# Interface swaps in a nanobody against a putative phage metallopeptidase

The target was a putative phage metallopeptidase domain-containing protein from Planctomycetota.

Target sequence: MKGASFDFCHAIRRLCDDLTIRLPEFRHIDMDQVAIGFAQARRSVPYGLQAKLTPMRFENGNLVTRRGRHNWTIRRLFAGEQEILYILTFYLPRFQEQTFREKLITICHELYHISADFNGDIRRLGGRYHVHSHSQNEYDRQMGEFVDQYLKLNPPKELCHFLNFNFRQLEQEYGSVVGLKIPIPKMLRIPDLRTA

Starting nanobody, numbered sequentially along the chain: QVQLVESGGGLVQAGGSLRLSCAASGYTSGILVMGWFRQAPGKEREGVAAMLVDPIFTLYADSVKGRFTISRDKGKNTVYLQMDSLKPEDTATYYCAAADPNYPKSKWQHWGQGTQVTVSS

Predicted complex (target, then binder):
């Protein structure tokens, strides 16, 4: 397979497309409005990001938010005519060094951060009471249940096949690992009417 | 690079209306926000209204809320200021301004030459 390459972002997209079709908890997600990219992780840190979901909107899907005395926005991104509401970034090799199950949990975890309204905001738990009832361990267990549910539905085996490899094994099997690098947009401060 | 040209100013009696226009030309692709400022003789320039060029957000000075409306023309780089229920204290030179956040920090970088609005008693 020398000269061949593995398109990591395409593999993730195919898997996420299937996840969002098969799992009721993710059916509100339109993967055409989610951009998928990768970034290189810093080497050998015991803790760090395996993946990250970046929302392209603020509270309630608003394009503008107020922080202190200033208004802030994010420049919108488009793929053709499709507005991108979320950027899903995987940190390599760190993501790929996880176990098969951990990789699926990571993917479900990031998709679950997408607002139930699919409006470019993150998921927000209802009421103050619900916020206090969730812990990291309970959250990870819930994602594990989603993974178990998905696998019981017997998805096409080729969609998850790449998850069986660590990063070196992917390189050995395919020659190189390629994908899209997507710059994360910065918040932009909107000028104040008081400043001329 | 960016040129802003105002029009629509004039003389009007108190209680009347005017509509100002600002046409932007040149390299406009980086502009995020367009707005209106005004300056009366002997006074500091003050902001009146602003909007994102992508049209979901507007700001107004308290003194004009409910009386002035900022809007834009789809497919053109033109913004408008509809001024209703005009008062003598609205008399000023009105300037169009534009901001591109890629330039120095949250400032209005582009300015028109101004158009005079005079509201008589």
């Amino acid at each position: 397979m020398k000269g061949a390459s593995f398109d990591f972002c395409h593999a993730i997209r195919r898997l996420c497309d299937d996840l969002t079709i098969r799992l009721p908890e993710f059916r509100h997600i339109d993967m055409d409005q989610v951009a998928i990219g990768f970034a290189q992780a810093r080497r050998s840190v015991p803790y760090g990001l395996q993946a990250k979901l970046t929302p392209m909107r603020f509270e309630n899907g608003n394009l503008v938010t107020r922080r202190g005395r200033h208004n802030w926005t994010i420049r919108r991104l488009f793929a053709g005519e499709q507005e991108i509401l979320y950027i899903l970034t995987f940190y390599l090799p760190r993501f790929q060094e996880q176990t098969f199950r951990e990789k699926l949990i990571t993917i479900c975890h990031e998709l679950y951060h997408i607002s139930a309204d699919f409006n470019g905001d993150i998921r927000r738990l209802g009421g103050r009471y619900h916020v206090h009832s969730h812990s990291q361990n309970e959250y990870d267990r819930q994602m594990g249940e989603f993974v178990d549910q998905y696998l019981k539905l017997n998805p096409p085996k080729e969609l998850c096949h790449f998850l069986n490899f660590n990063f070196r094994q992917l390189e050995q099997e395919y020659g190189s690992v390629v994908g899209l690098k997507i710059p994360i947009p910065k918040m932009l401060r909107i000028p104040d009417l008081r400043t001329a | 690079q960016v040129q802003l040209v105002e029009s629509g100013g004039g003389l009007v009696q108190a209680g009347g209306s005017l509509r100002l226009s600002c046409a932007a030309s040149g390299y406009t692709s980086g502009i995020l926000v367009m707005g209106w400022f005004r300056q009366a003789p002997g006074k500091e320039r003050e902001g009146v209204a602003a909007m994102l060029v992508d049209p979901i957000f507007t700001l107004y000075a308290d003194s004009v809320k409910g009386r002035f409306t900022i809007s834009r023309d789809k497919g053109k780089n033109t913004v408008y200021l509809q001024m209703d229920s005009l008062k003598p204290e609205d008399t000023a030179t009105y300037y169009c301004a534009a901001a591109d956040p890629n330039y120095p920090k949250s400032k209005w970088q582009h300015w028109g030459q101004g158009t005079q609005v005079t509201v008589s008693s």

Every structure and effect on binding here was computed, not measured, and reflects how a prediction model judged the interface.

## K107E

Lys107 in the nanobody's CDR3, which only grazed target Pro191, became glutamate. The mutant was predicted to bind better and became the working design. Glu107 formed a salt bridge with target Arg189 and rested against Pro191. That attraction probably outweighed the cost of sitting near the target's negatively charged Asp192.

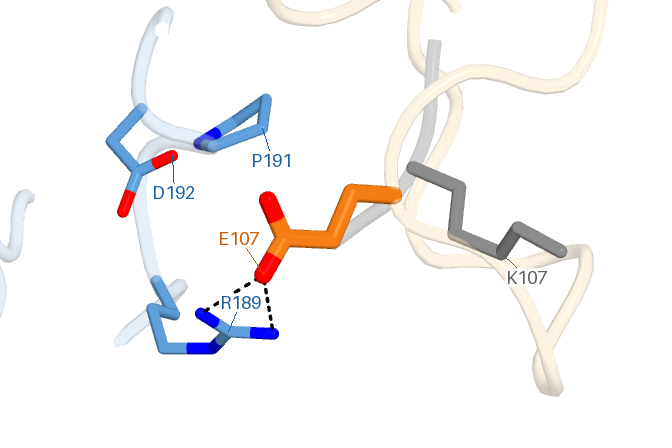
K107E with target Arg189, Pro191 and Asp192, showing the old side chain in gray, the new one in orange and target residues in blue. Here and below, any dashes link polar atoms that lie close in one sampled model; the description keeps to bonds found in a majority of the models.

## L52N and L59M

Two CDR2 leucines changed together: Leu52, which lay against target Ile190, and Leu59, which touched target Leu193. The pair was predicted to weaken binding greatly and was dropped. The nanobody could no longer be placed reliably on the target. A polar asparagine may have suited the hydrophobic patch poorly, but neither swap was tested alone.

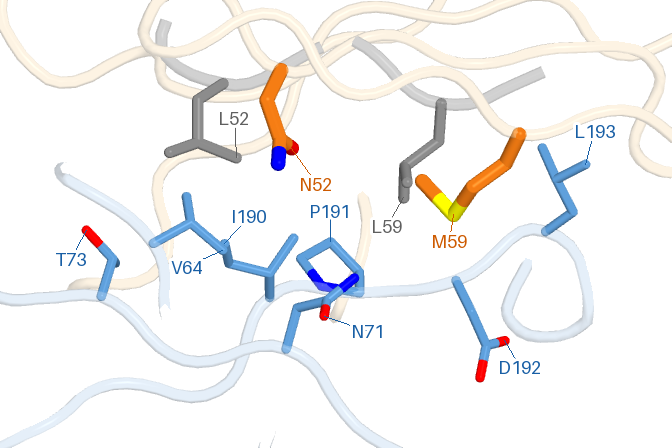
L52N and L59M with target residues including Ile190 and Leu193.

## E107L

Leucine replaced Glu107, which paired with target Arg189 and touched Pro191. This was expected to hurt, so glutamate stayed. Leu107 kept the proline contact but could not form a salt bridge, suggesting that the charge mattered in this design.

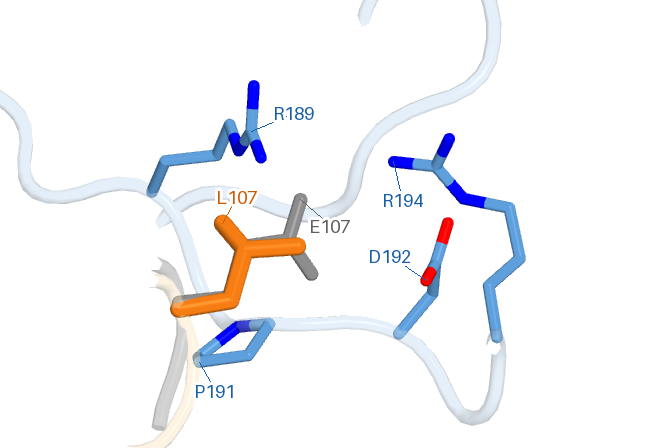
E107L with target Arg189, Pro191, Asp192 and Arg194.

## L32Y and P101S

Leu32 in CDR1 sat against target Thr73 and Leu188, while Pro101 in CDR3 also touched Leu188. Swapping them for tyrosine and serine was predicted to strengthen binding, and both were kept.

The new residues preserved those contacts, and Tyr32 also reached target Arg189, hydrogen bonding to its backbone. Nanobody Ser29 and Ser106 gained hydrogen bonds to target Arg75 and Arg189, respectively, while Glu107 lost its salt bridge and proline contact. The added hydrogen bonds plausibly outweighed those losses, though the credit belonged to the pair.

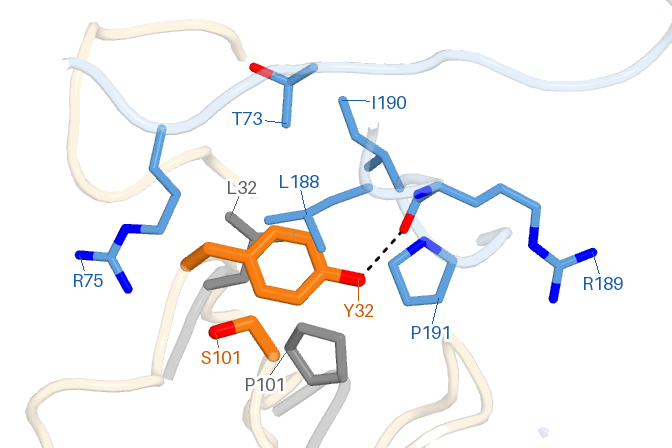
L32Y and P101S with target residues including Thr73, Leu188 and Arg189.

## W108N

Trp108 in CDR3, which covered target Pro191 and hydrogen bonded to the backbone of Asp192, became asparagine. The mutant was predicted to bind far worse and was discarded. No dependable model of the complex emerged. Aromatic rings stack well on proline, and asparagine was probably too small and polar to replace that surface.

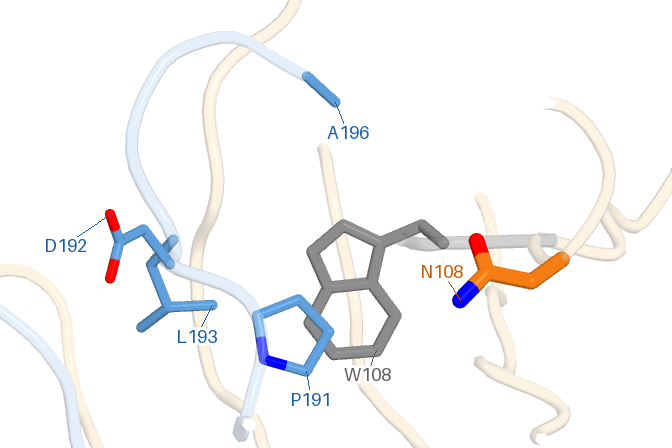
W108N laid onto the working design's pose, with target Pro191, Asp192, Leu193 and Ala196.

## K105T and S106G

These swaps replaced neighbors in CDR3: Lys105 had no consistent target contact, while Ser106 touched and hydrogen bonded to target Arg189. Together they were expected to help, and both entered the working design.

Thr105 settled against target Leu188 and Arg189 and hydrogen bonded to the arginine's backbone. Gly106 made a backbone-to-backbone hydrogen bond with the same residue, and nanobody Val33 regained a contact with target Pro191. The smaller residues may have let the loop fit this stretch more closely.

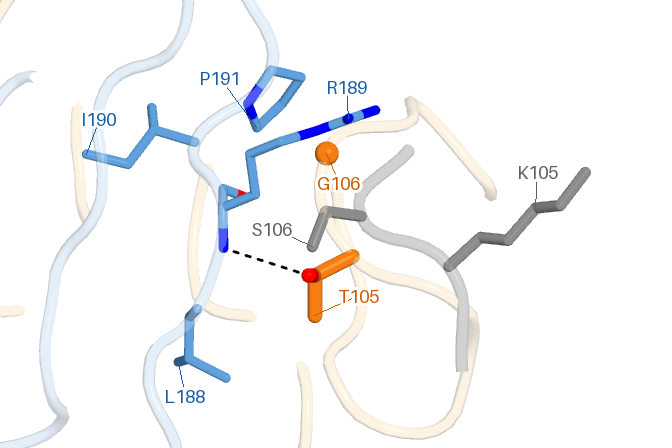
K105T and S106G with target Leu188, Arg189, Ile190 and Pro191.

## Y32F and F57Y

One swap removed the hydroxyl from Tyr32, which touched target Leu188, Arg189 and Pro191 and hydrogen bonded to the Arg189 backbone. The other added a hydroxyl to Phe57 in CDR2, which lay against target Val64 and Ile190. Binding was predicted to weaken, and neither was kept.

Phe32 touched target Thr73 and Leu188 without the hydrogen bond, and Tyr57 lost target Ile190. In CDR3, Thr105 lost its contacts, although Gly106 gained a hydrogen bond and Glu107 a salt bridge to target Arg189. The missing Tyr32 hydroxyl was a plausible cause, but it was not isolated.

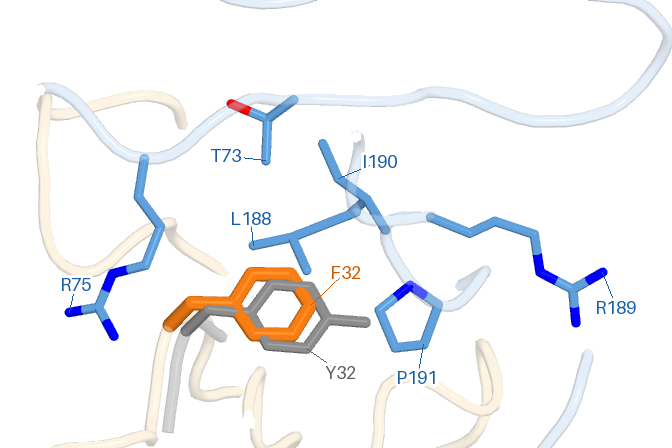
Y32F with target residues including Thr73, Leu188, Arg189 and Pro191.

## F57L and G106Y

Leucine replaced Phe57 beside target Val64 and Ile190, and tyrosine replaced Gly106, whose backbone bonded to that of target Arg189. This mutant was predicted to bind much worse and was set aside.

Leu57 hardly reached either partner. Tyr106 touched and hydrogen bonded to target Arg189, but nanobody Ser101 and Thr105 came away from target Leu188, and Thr105 lost its hydrogen bond. Despite new contacts elsewhere, too little bulk at 57, too much at 106, or both probably spoiled the fit.

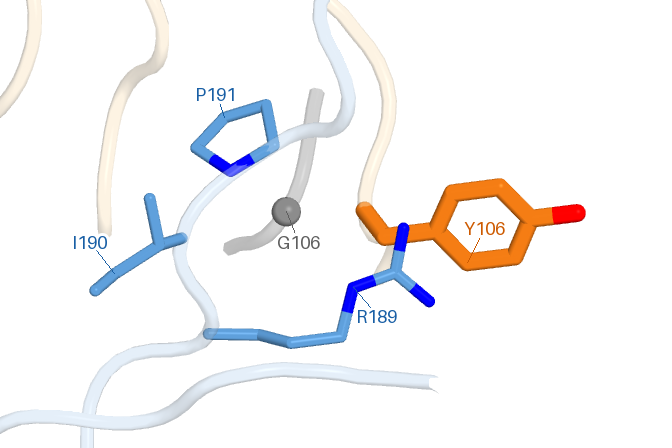
G106Y with target Arg189, Ile190 and Pro191.

## I56D

Ile56 in CDR2, by now without a lasting target contact, became aspartate. The swap was predicted to strengthen binding and was carried forward. Asp56 had no steady partner either, although neighboring Pro55 now touched target Val64. The contacts did not clearly explain the gain, which may have come from a shift in the loop.

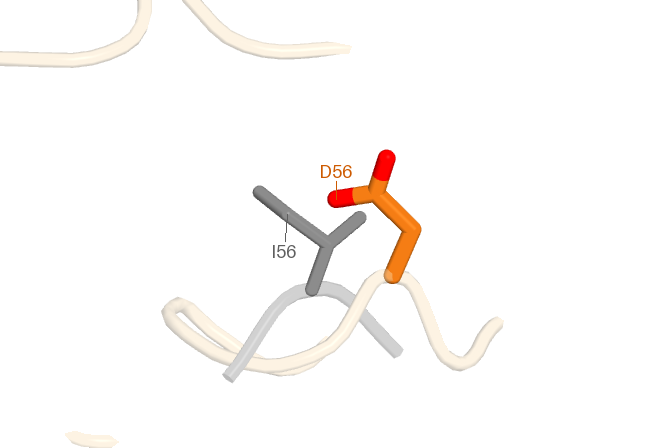
I56D, with no target residue close enough to be drawn.

## S29T and G106S

Ser29 in CDR1 and Gly106 used their backbones to hydrogen bond to target Arg75 and Arg189, respectively. Changing them to threonine and serine left predicted binding about the same, so the working design stood. Both positions kept backbone hydrogen bonds, which need no particular side chain. Nanobody Thr105 lost its hydrogen bond and its contact with target Leu188, perhaps offset by Ser106 leaning on Arg189.

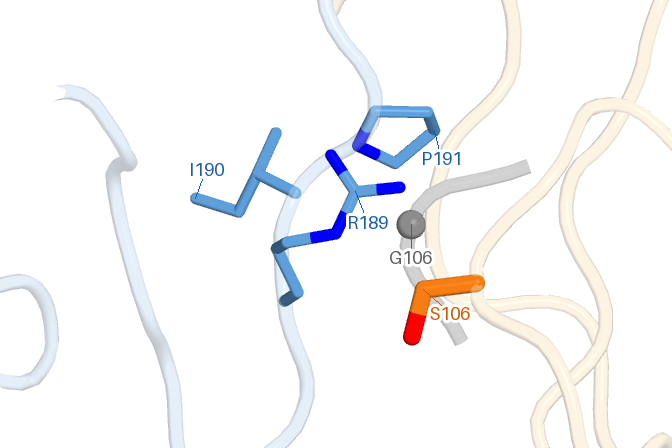
G106S with target Arg189, Ile190 and Pro191.

## E107V

Valine replaced Glu107, which at this stage merely brushed target Pro191. The swap was expected to make little difference and was not adopted. Val107 made similarly faint contact. Unlike the earlier leucine swap, this one had no salt bridge to break, which probably explained the tolerance.

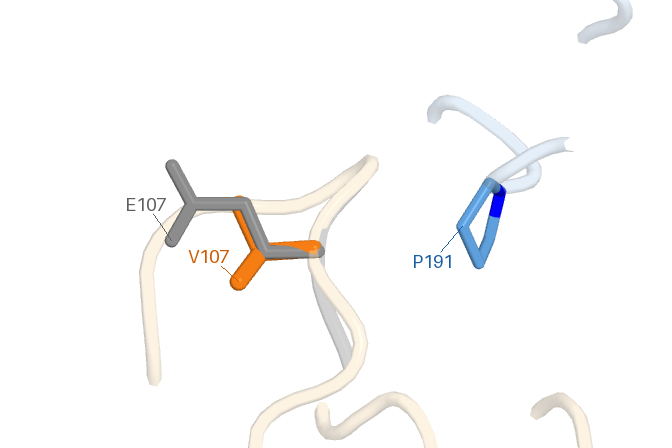
E107V with target Pro191.

## P55G and W108Y

Pro55 in CDR2 touched target Leu63 and Val64, while Trp108 lay against target Pro191 and Thr195 and hydrogen bonded to the Asp192 backbone. With glycine and tyrosine in their places, the mutant was predicted to bind better and became the working design.

Gly55 only skimmed target Leu63, and Tyr108 kept just the Pro191 contact. However, nanobody Leu52 reached target Leu63, Tyr32 reached target Arg75, and Asp54 moved its salt bridge from target Arg76 to Arg75. A more flexible CDR2 may have resettled while tyrosine preserved the ring against the proline, but the two effects could not be separated.

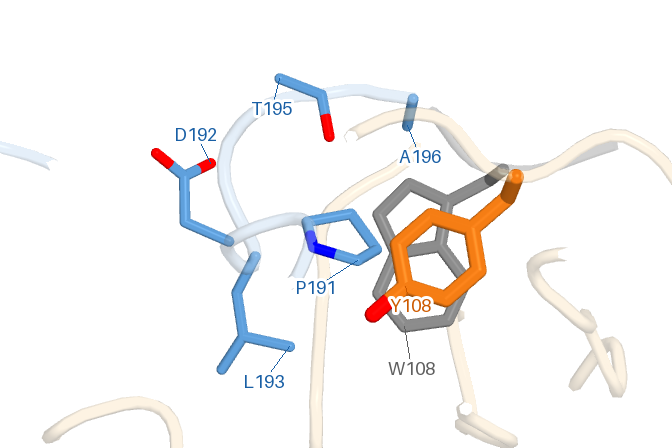
W108Y with target residues including Pro191, Asp192 and Thr195.

## G30S and F57Y

Gly30 in CDR1, in marginal contact with target Arg75, became serine. Phe57, against target Val64, Asn71 and Ile190, became tyrosine. Predicted binding was essentially unchanged, and neither swap was retained. Ser30 stayed peripheral, while Tyr57 kept all its partners and hydrogen bonded to Asn71. That bond may only have repaid the cost of taking the hydroxyl out of water.

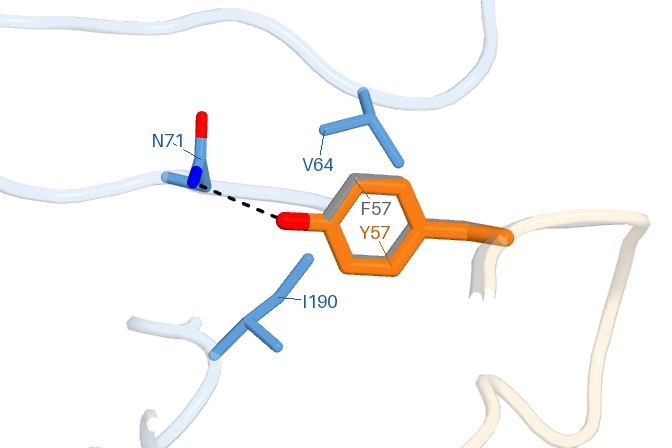
F57Y with target Val64, Asn71 and Ile190.

## F57Y and Y103L

Phe57, still against target Val64, Asn71 and Ile190, again became tyrosine, while leucine replaced Tyr103, a CDR3 residue with no stable target contact. The mutant was predicted to bind about as well, so the working design was unchanged.

Tyr57 again hydrogen bonded to target Asn71, and Leu103 found no steady partner. Nanobody Gly106 and Tyr108 gained hydrogen bonds, while Ser101 lost one to target Lys186 and some packing shifted. These changes may have cancelled out.

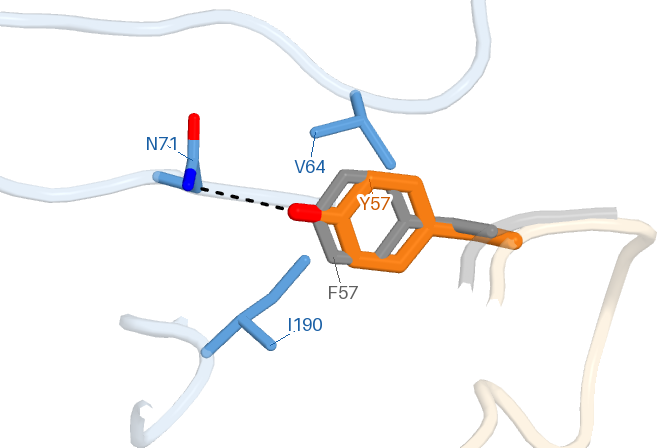
F57Y beside target Val64, Asn71 and Ile190.

## L52F and T105Q

Phenylalanine replaced Leu52, which nestled among target Leu63, Thr73 and Ile190. Glutamine replaced Thr105, which touched target Leu188 and Arg189 and bonded to the latter's backbone. The pair was expected to hurt badly and was dropped.

Phe52 lost target Ile190, and Gln105 kept its hydrogen bond but no longer lay against Arg189. Nanobody Asp54, Ser101 and Gly106 lost hydrogen bonds to target Arg76, Lys186 and Arg189, respectively. One or both larger side chains probably pushed the loops out of position.

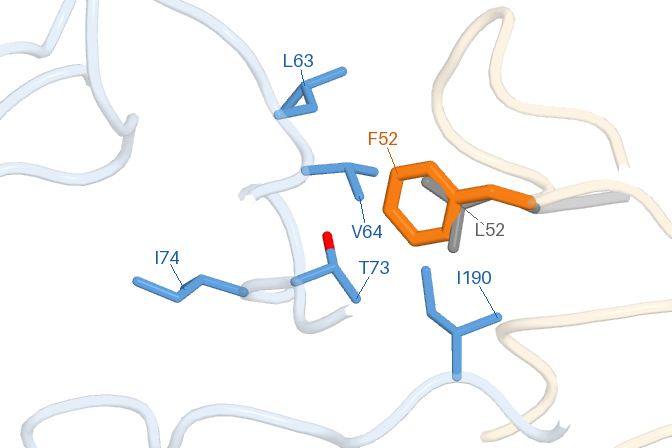
L52F with target residues including Leu63, Thr73 and Ile190.

## The resulting design

The best design carried L32Y, P55G, I56D, P101S, K105T, S106G, K107E and W108Y. It was predicted to bind far better than the starting nanobody, with a confidently modelled interface.

Final sequence: QVQLVESGGGLVQAGGSLRLSCAASGYTSGIYVMGWFRQAPGKEREGVAAMLVDGDFTLYADSVKGRFTISRDKGKNTVYLQMDSLKPEDTATYYCAAADSNYPTGEYQHWGQGTQVTVSS

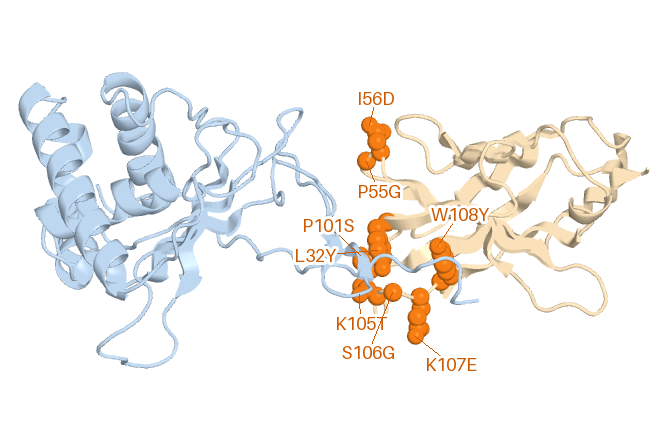
The whole final complex, with the target in pale blue, the nanobody in pale orange and side chains that differ from the start as orange spheres.

## What this target wants from a binder

The predictions favored a nanobody that followed the target from Leu188 to Leu193, covering its hydrophobic side chains and hydrogen bonding to its backbone. Nanobody Tyr32, Thr105 and Gly106 converged on the backbone of target Arg189, while framework Gly47 bonded to that of target Leu193.

For packing, they favored an aromatic ring at nanobody position 108 against target Pro191, leucines at 52 and 59 against target Ile190 and Leu193, and phenylalanine at 57, where tyrosine was also tolerated in the final background. Position 106 suited glycine or serine. Nanobody Asp54 complemented target Arg75 and Arg76, aspartate was preferred to isoleucine at 56, and glutamate at 107 seemed to matter only while it reached target Arg189.

The clearest thing to avoid was asparagine in place of the ring at 108. Asparagine or phenylalanine at 52, phenylalanine at 32, leucine at 57, methionine at 59, glutamine at 105 and tyrosine at 106 all appeared in mutants predicted to bind worse, but only in paired swaps, so their individual costs remained uncertain.